The nanobody covered a largely helical surface of the 50S ribosomal protein L7ae, where methionine and alanine side chains lay among polar and basic ones. All structures and binding effects described here were computed, and would need testing at the bench.

Target sequence: MSSSGNSSPSKNSFLPPKSRRRMRMTNKALSNLGMAMRAGKVITGDETVLKAVRQGKARLVLVAADASDNTKKKYRDKCSSYGVPLAEAFTRDSLGQALGKEERVIVAITDSGFANMIRGQLSQNTEVEYID

Starting nanobody: QVQLVESGGGLVQAGGSLRLSCVVSGSISSIYVLGWYRQAPGKQRELVAAINNFGYTYYVDSVKGRFTISKDNAKKTVYLQMNSLKPEDTADYFCNLDQFLGGTTDVWGQGTQVTVSS

Modelled complex:
């Protein structure tokens, strides 16, 4: 018995069109980011996230894909130095909306369960796109 | 314009069960999180369980294995099945809708009281 709410698009076969699959997987990750926010497992703000990275509290860092190259490099370098996974994903507007705020450039997920799930959802998009 | 109406609260003995319902009226965006929160007197409101539009669920540790959140999209209803209830589960339970990607504001229900006697 499926627990409701797990419906595939009835029109599509095994795989939806490439652009639809990418959007669905991005939407899943963003929706789960919203759940992590509701659970109190997300922090934001430049200095707050950098401190959490240094202190080992950050399990995944998300940098808005539309952030500047300098900003992205800053967080790549810091996260790499401390062994913290980082993804460049979403937009500043969608990150802010997930927090119930205006735009946000950077968030950190502090829960391993949410971090692993979101990271997996984000990392699978590119490989799936080349198989159809 | 979205409204949430909870029902199903009441008085129950420890070890018993209750099922809360929350009916959503109005238009819901394609990306959302529905959640059950609770608030005991003098305490902050806390998340109990959440379910998103894709069916993924989250539970706070204190209810894991005892509570189940589910939804019926056709009835626009979210449920919280509460089993093995304990006195510490006594609280007002609130339904919440967050449409953070397509909505304007959080929406809350009026709450339904759950009282678990020992």
């Amino acid at each position: 018995m499926s627990s409701s709410g797990n419906s595939s698009p009835s029109k599509n076969s095994f795989l939806p069109p490439k652009s639809r699959r990418r959007m669905r997987m991005t939407n899943k990750a963003l929706s789960n980011l919203g759940m992590a926010m509701r659970a109190g497992k997300v922090i934001t703000g430049d200095e707050t996230v950098l401190k959490a990275v240094r202190q080992g509290k950050a399990r995944l860092v998300l940098v808005a894909a539309d952030a500047s190259d300098n900003t992205k490099k800053k967080y790549r370098d810091k996260c790499s130095s401390y062994g913290v996974p980082l993804a460049e994903a979403f937009t500043r507007d969608s990150l802010g909306q997930a927090l119930g705020k205006e735009e946000r450039v950077i968030v950190a997920i502090t829960d391993s369960g949410f971090a692993n799930m979101i990271r997996g959802q984000l990392s699978q998009n590119t490989e799936v796109e080349y198989i159809d | 314009q979205v409204q949430l109406v909870e029902s199903g609260g009441g008085l129950v003995q420890a070890g018993g069960s209750l099922r809360l319902s929350c009916v959503v009226s109005g238009s819901i965006s394609s990306i959302y999180v529905l959640g059950w929160y609770r608030q005991a007197p003098g305490k902050q409101r806390e998340l109990v369980a959440a379910i998103n539009n894709f069916g993924y669920t989250y539970y706070v540790d204190s209810v894991k294995g005892r509570f189940t959140i589910s939804k019926d999209n056709a009835k626009k209803t979210v449920y919280l099945q509460m089993n093995s209830l304990k006195p510490e589960d006594t609280a007002d339970y609130f339904c919440n809708l967050d449409q953070f990607l397509g909505g304007t504001t959080d929406v809350w229900g009026q709450g339904t009281q759950v009282t678990v006697s020992s």

Both chains were numbered sequentially, without an antibody numbering scheme. CDR1 and CDR2 lay along the target helix spanning Asn27 to Ala39, while framework and CDR3 residues gathered around its Arg38. Each variant was made from, and compared with, the best design so far, termed the incumbent.

## Y56H and Y58F

In CDR2, Tyr56 rested against target Lys28, Asn32 and Met117, and Tyr58 against Ala39 and Phe114. Together, Y56H and Y58F greatly decreased predicted affinity. No reliable complex emerged, so the smaller ring at 56 could not be separated from the missing hydroxyl at 58 as a cause.

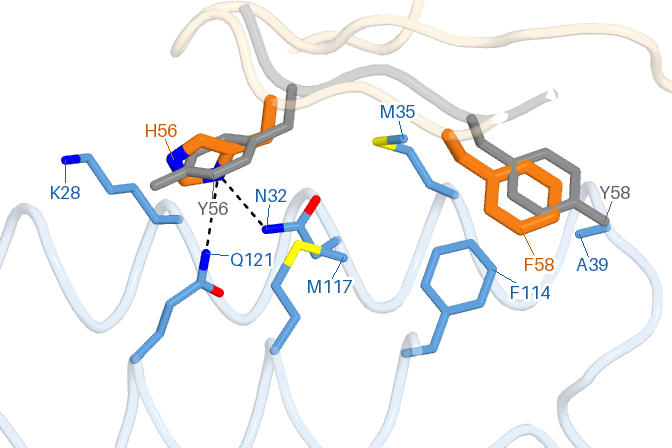
Y56H and Y58F, with old side chains gray, new ones orange, and target residues including Asn32 and Phe114 blue. Only one of the repeated predictions is pictured each time, with dashes for its possible hydrogen bonds; a bond that most other predictions lack is treated as absent in the text.

## V33I

V33I added a carbon to a CDR1 side chain that contacted target Met35. Predicted affinity increased, and the variant became the incumbent. Ile33 reached target Gly34 as well as Met35, probably filling space left open by glycine's lack of a side chain.

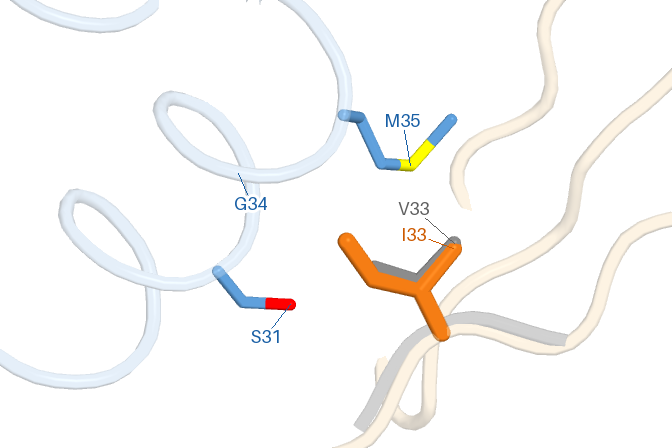
V33I near target Gly34 and Met35, with the old binder superimposed on the new pose.

## I31T and Y56W

Binder Ile31 touched target Asn27, while Tyr56 now supplemented its packing with a hydrogen bond to target Gln121. I31T with Y56W caused a large decrease in predicted affinity. The binder shifted, with Thr31 bonding to the target's Met25 backbone and Trp56 meeting Asn32, Met35, Phe114 and Met117. These contacts apparently did not compensate for the lost arrangement.

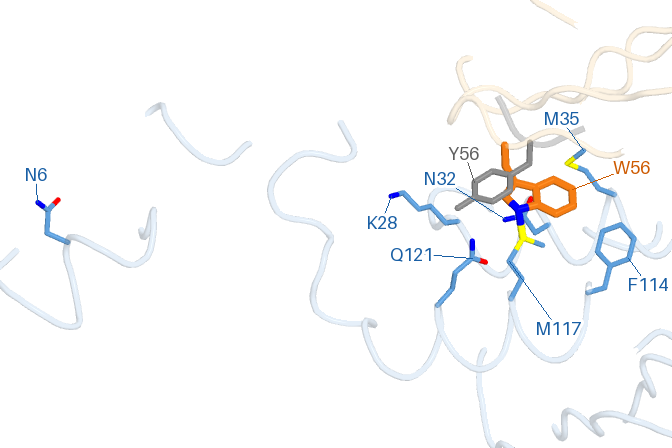
Y56W among target Asn32, Met35, Phe114 and Met117.

## F54D and G55D

F54D and G55D placed adjacent acids in CDR2, where Phe54 had covered target Asn27, Lys28 and Ser31 and Gly55 had no lasting contact. Predicted affinity fell steeply, and the binder could not be placed with confidence. Lost ring packing or reduced backbone freedom may have been responsible.

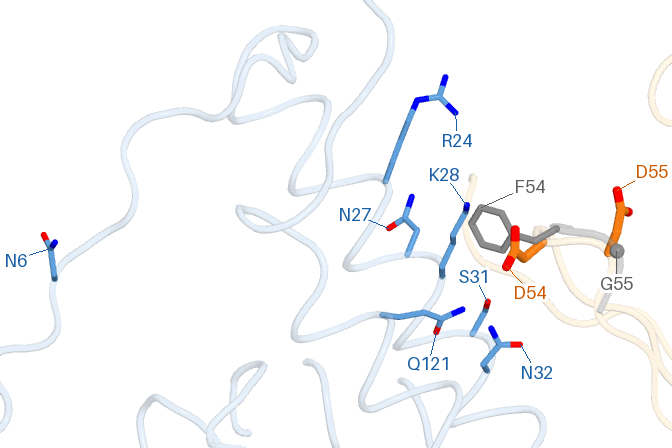
F54D and G55D beside target Asn27, Lys28 and Ser31.

## N52D and T57I

In CDR2, Asn52 hydrogen-bonded to target Ser31 and Asn32 and leaned on Met35, which binder Thr57 only grazed. With N52D and T57I, predicted affinity decreased. In a shifted pose, Asp52 made only glancing contacts and Ile57 no stable ones, although binder Ala50 settled against Met35. A charge at 52 may have been costly to shield from water.

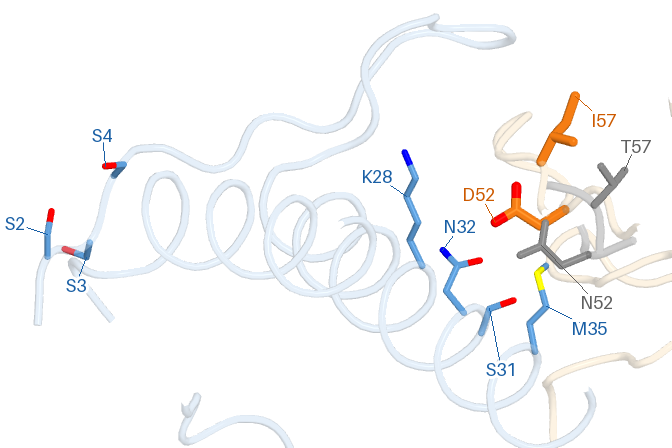
N52D and T57I with target Ser31, Asn32 and Met35.

## Y56G and D98R

Y56G removed the ring lying against target Lys28, Asn32 and Met117, and D98R replaced a CDR3 aspartate salt-bridged to target Arg38. The decrease in predicted affinity was large, and no dependable pose was found. Repulsion between the arginines was plausible, though neither mutation was tested alone.

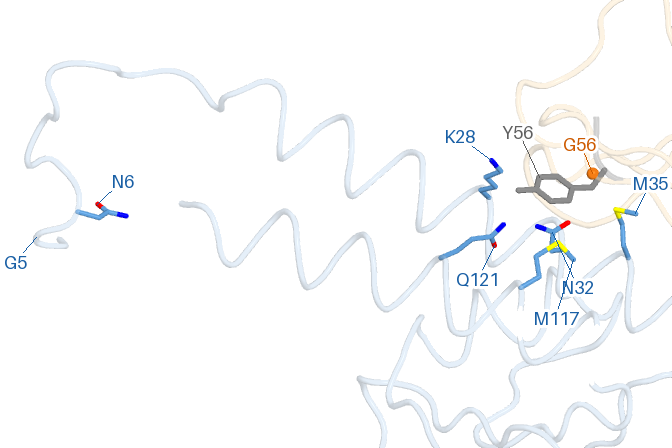
Y56G near target Lys28, Asn32 and Met117.

## D98E and F100Y

D98E lengthened the acid paired with target Arg38, and F100Y added a hydroxyl to the CDR3 ring contacting target Ser31, Gly34 and Ala98. Predicted affinity declined. Glu98 kept the salt bridge, while Tyr100 lay against target Gln97 and Ala98. The ring's departure from Ser31 and Gly34 may have contributed.

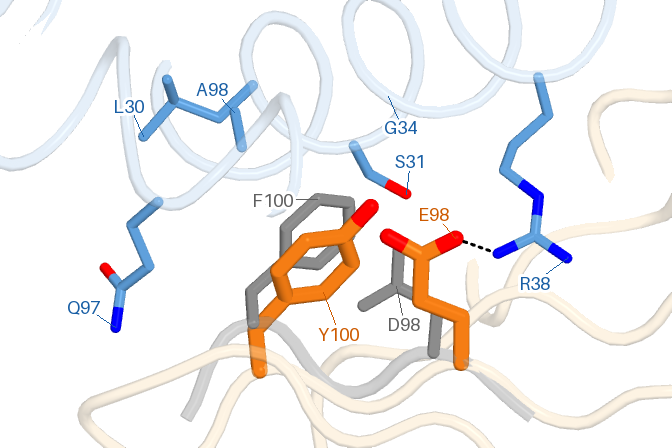
D98E and F100Y with target Gly34, Arg38, Gln97 and Ala98.

## F54T

F54T alone exchanged the ring over target Asn27, Lys28 and Ser31 for a small polar side chain. This sharply decreased predicted affinity and left the binding mode unresolved. Threonine was probably too short to cover that stretch of helix.

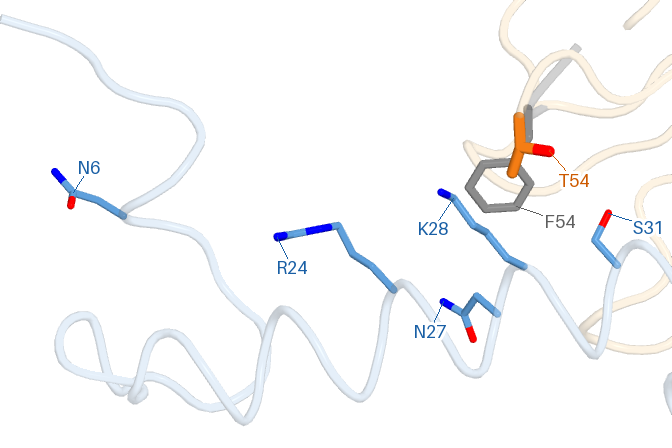
F54T beside target Asn27, Lys28 and Ser31.

## A50F and L101D

Ala50 in CDR2 just brushed target Met35, and Leu101 in CDR3 had no persistent contact in the incumbent. Combining A50F and L101D lowered predicted affinity greatly. Without a trustworthy pose, crowding by the new ring and a poorly accommodated charge both remained possible explanations.

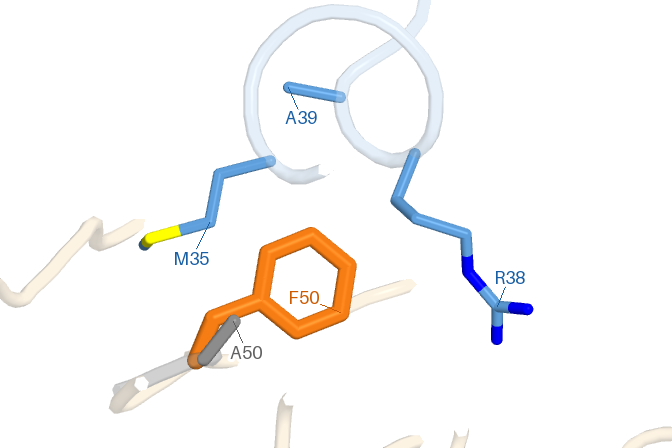
A50F near target Met35, Arg38 and Ala39.

## F54G and L101G

F54G stripped away the side chain covering target Asn27, Lys28 and Ser31, and L101G truncated the largely unengaged leucine. A large drop in predicted affinity followed, with no credible complex. This agreed with F54T in suggesting a need for the ring, although added loop flexibility could also have mattered.

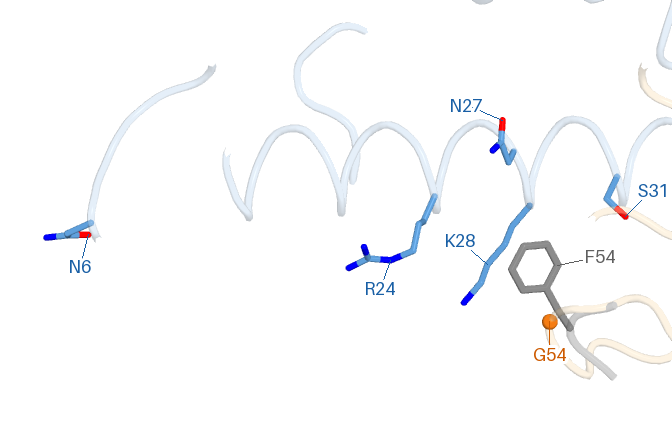
F54G with target Asn27, Lys28 and Ser31.

## Y59L

Y59L altered a CDR2 tyrosine that made no consistent contact with the target. Predicted affinity was essentially unchanged, and the incumbent stayed. Leu59 was equally unengaged, suggesting that this position contributed little to the interface.

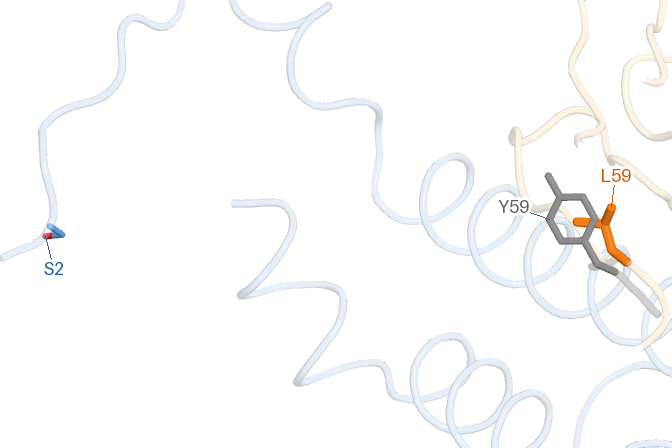
Y59L shown with target Ser2.

## I31V

I31V shortened the CDR1 side chain touching target Asn27. It made little difference to predicted affinity and was not carried forward. Val31 still met Asn27, and a shift in pose brought binder Phe100 against target Gln97. The smaller aliphatic group seemed sufficient.

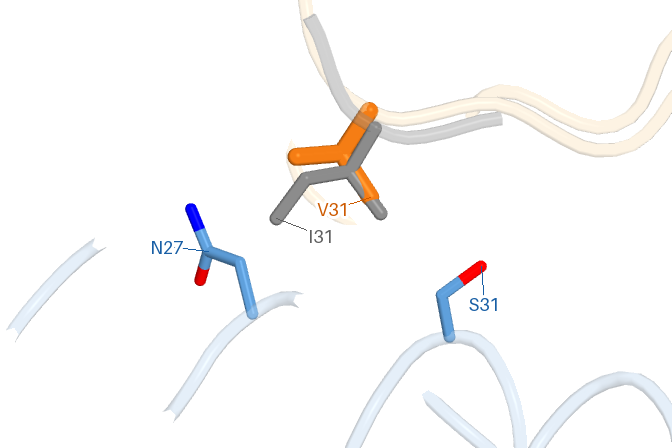
I31V beside target Asn27 and Ser31.

## Y56D and G103K

Y56D replaced the tyrosine contacting target Lys28, Asn32, Met117 and Gln121, and G103K replaced a CDR3 glycine that skimmed target Gly100. The pair increased predicted affinity and joined V33I in the incumbent. Asp56 packed against and hydrogen-bonded to Asn32, whereas Lys103 found no stable partner. An acid might have suited the vicinity of Lys28, but the contacts did not clearly explain the gain or assign it to either mutation.

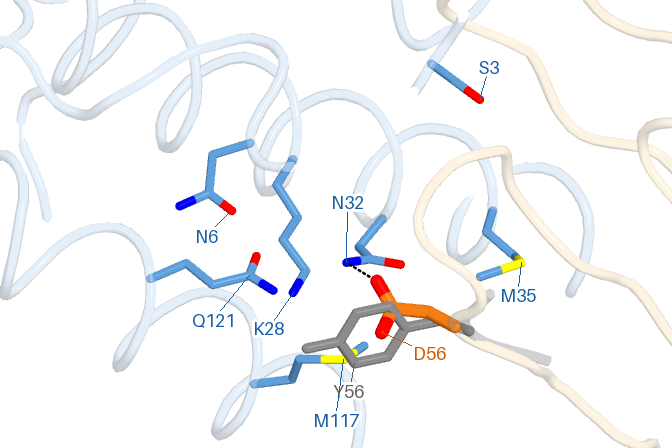
Y56D among target Lys28, Asn32, Met117 and Gln121.

## N52R

N52R put a long, positive side chain where asparagine had hydrogen-bonded to target Ser31 and Asn32. Predicted affinity decreased greatly, and no convincing pose remained. Arginine was probably too bulky so near the helix, and target Lys28 may have repelled it.

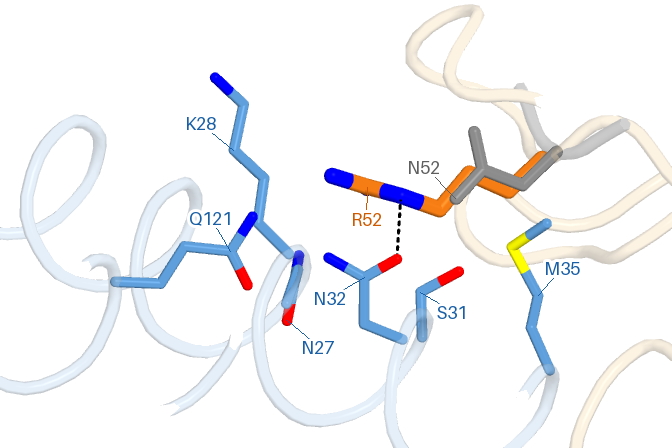
N52R near target Lys28, Ser31, Asn32 and Met35.

## F54S and G102S

Binder Phe54 still lay across target Asn27, Lys28 and Ser31, while Gly102 in CDR3 lacked a regular partner. F54S with G102S produced a steep decrease in predicted affinity. Ser54 retained only Lys28, and Ser102 gained no lasting contact, again pointing to lost ring packing.

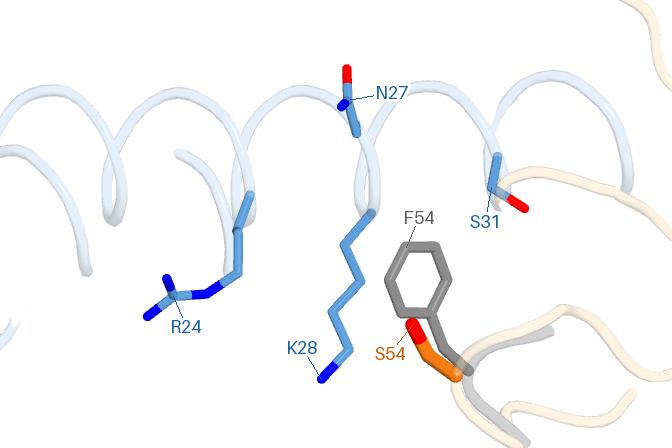
F54S with target Arg24, Asn27, Lys28 and Ser31.

## N52T and D98F

N52T replaced the asparagine bonded to target Ser31 and Asn32, and D98F removed a salt bridge to target Arg38. Predicted affinity increased greatly, and both mutations were kept. Thr52 nestled against target Ser31 and Met35, and Phe98 against Arg38, Ala98 and Gly100. Binder Ile31 also regained contact with Asn27 and Ser31, and framework Tyr37 its hydrogen bond to Arg38. Broader packing apparently outweighed the lost polar interactions, although each mutation's share was unknown.

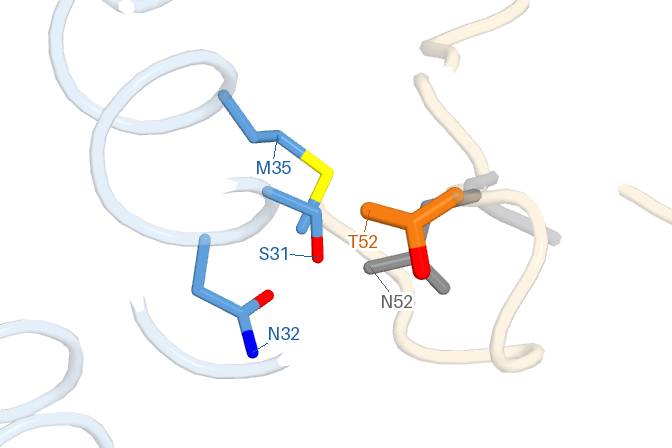
N52T beside target Ser31, Asn32 and Met35.

## The resulting interface

The best design overall carried V33I, N52T, Y56D, D98F and G103K. Its interface was confidently modelled, and its predicted affinity was far above that of the starting nanobody.

Final sequence: QVQLVESGGGLVQAGGSLRLSCVVSGSISSIYILGWYRQAPGKQRELVAAITNFGDTYYVDSVKGRFTISKDNAKKTVYLQMNSLKPEDTADYFCNLFQFLGKTTDVWGQGTQVTVSS

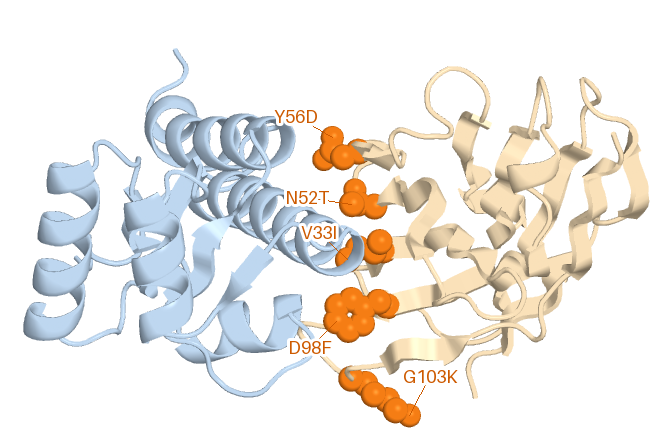
The final complex, with the target pale blue, the binder pale orange and the side chains that differ from the start as orange spheres.

The predictions favored close packing along the target helix. Binder Phe54 covered target Arg24, Asn27, Lys28 and Ser31, and every variant lacking this ring fared far worse. Isoleucine was preferred to valine at binder position 33, over target Gly34 and Met35. Compact, neutral Thr52 and hydrogen-bonding Asp56 were each favored as part of a double mutation, while Tyr58 spanned target Met35, Ala39 and Phe114.

Around target Arg38, the favored arrangement combined an aromatic residue at binder position 98 with hydrogen bonds from Tyr37 and Asn96 and a salt bridge from Asp106, three polar partners that were never varied. Hydrophobic Phe100 and Leu101 extended the binder's coverage to target Leu30 and the helix around Gln97. Positions 31 and 59 tolerated valine and leucine, respectively. The predictions argued against small residues at 54 and arginine at 52 and, less certainly because they came in pairs, against aspartate at 52, bulk at 50 and a positive charge at 98.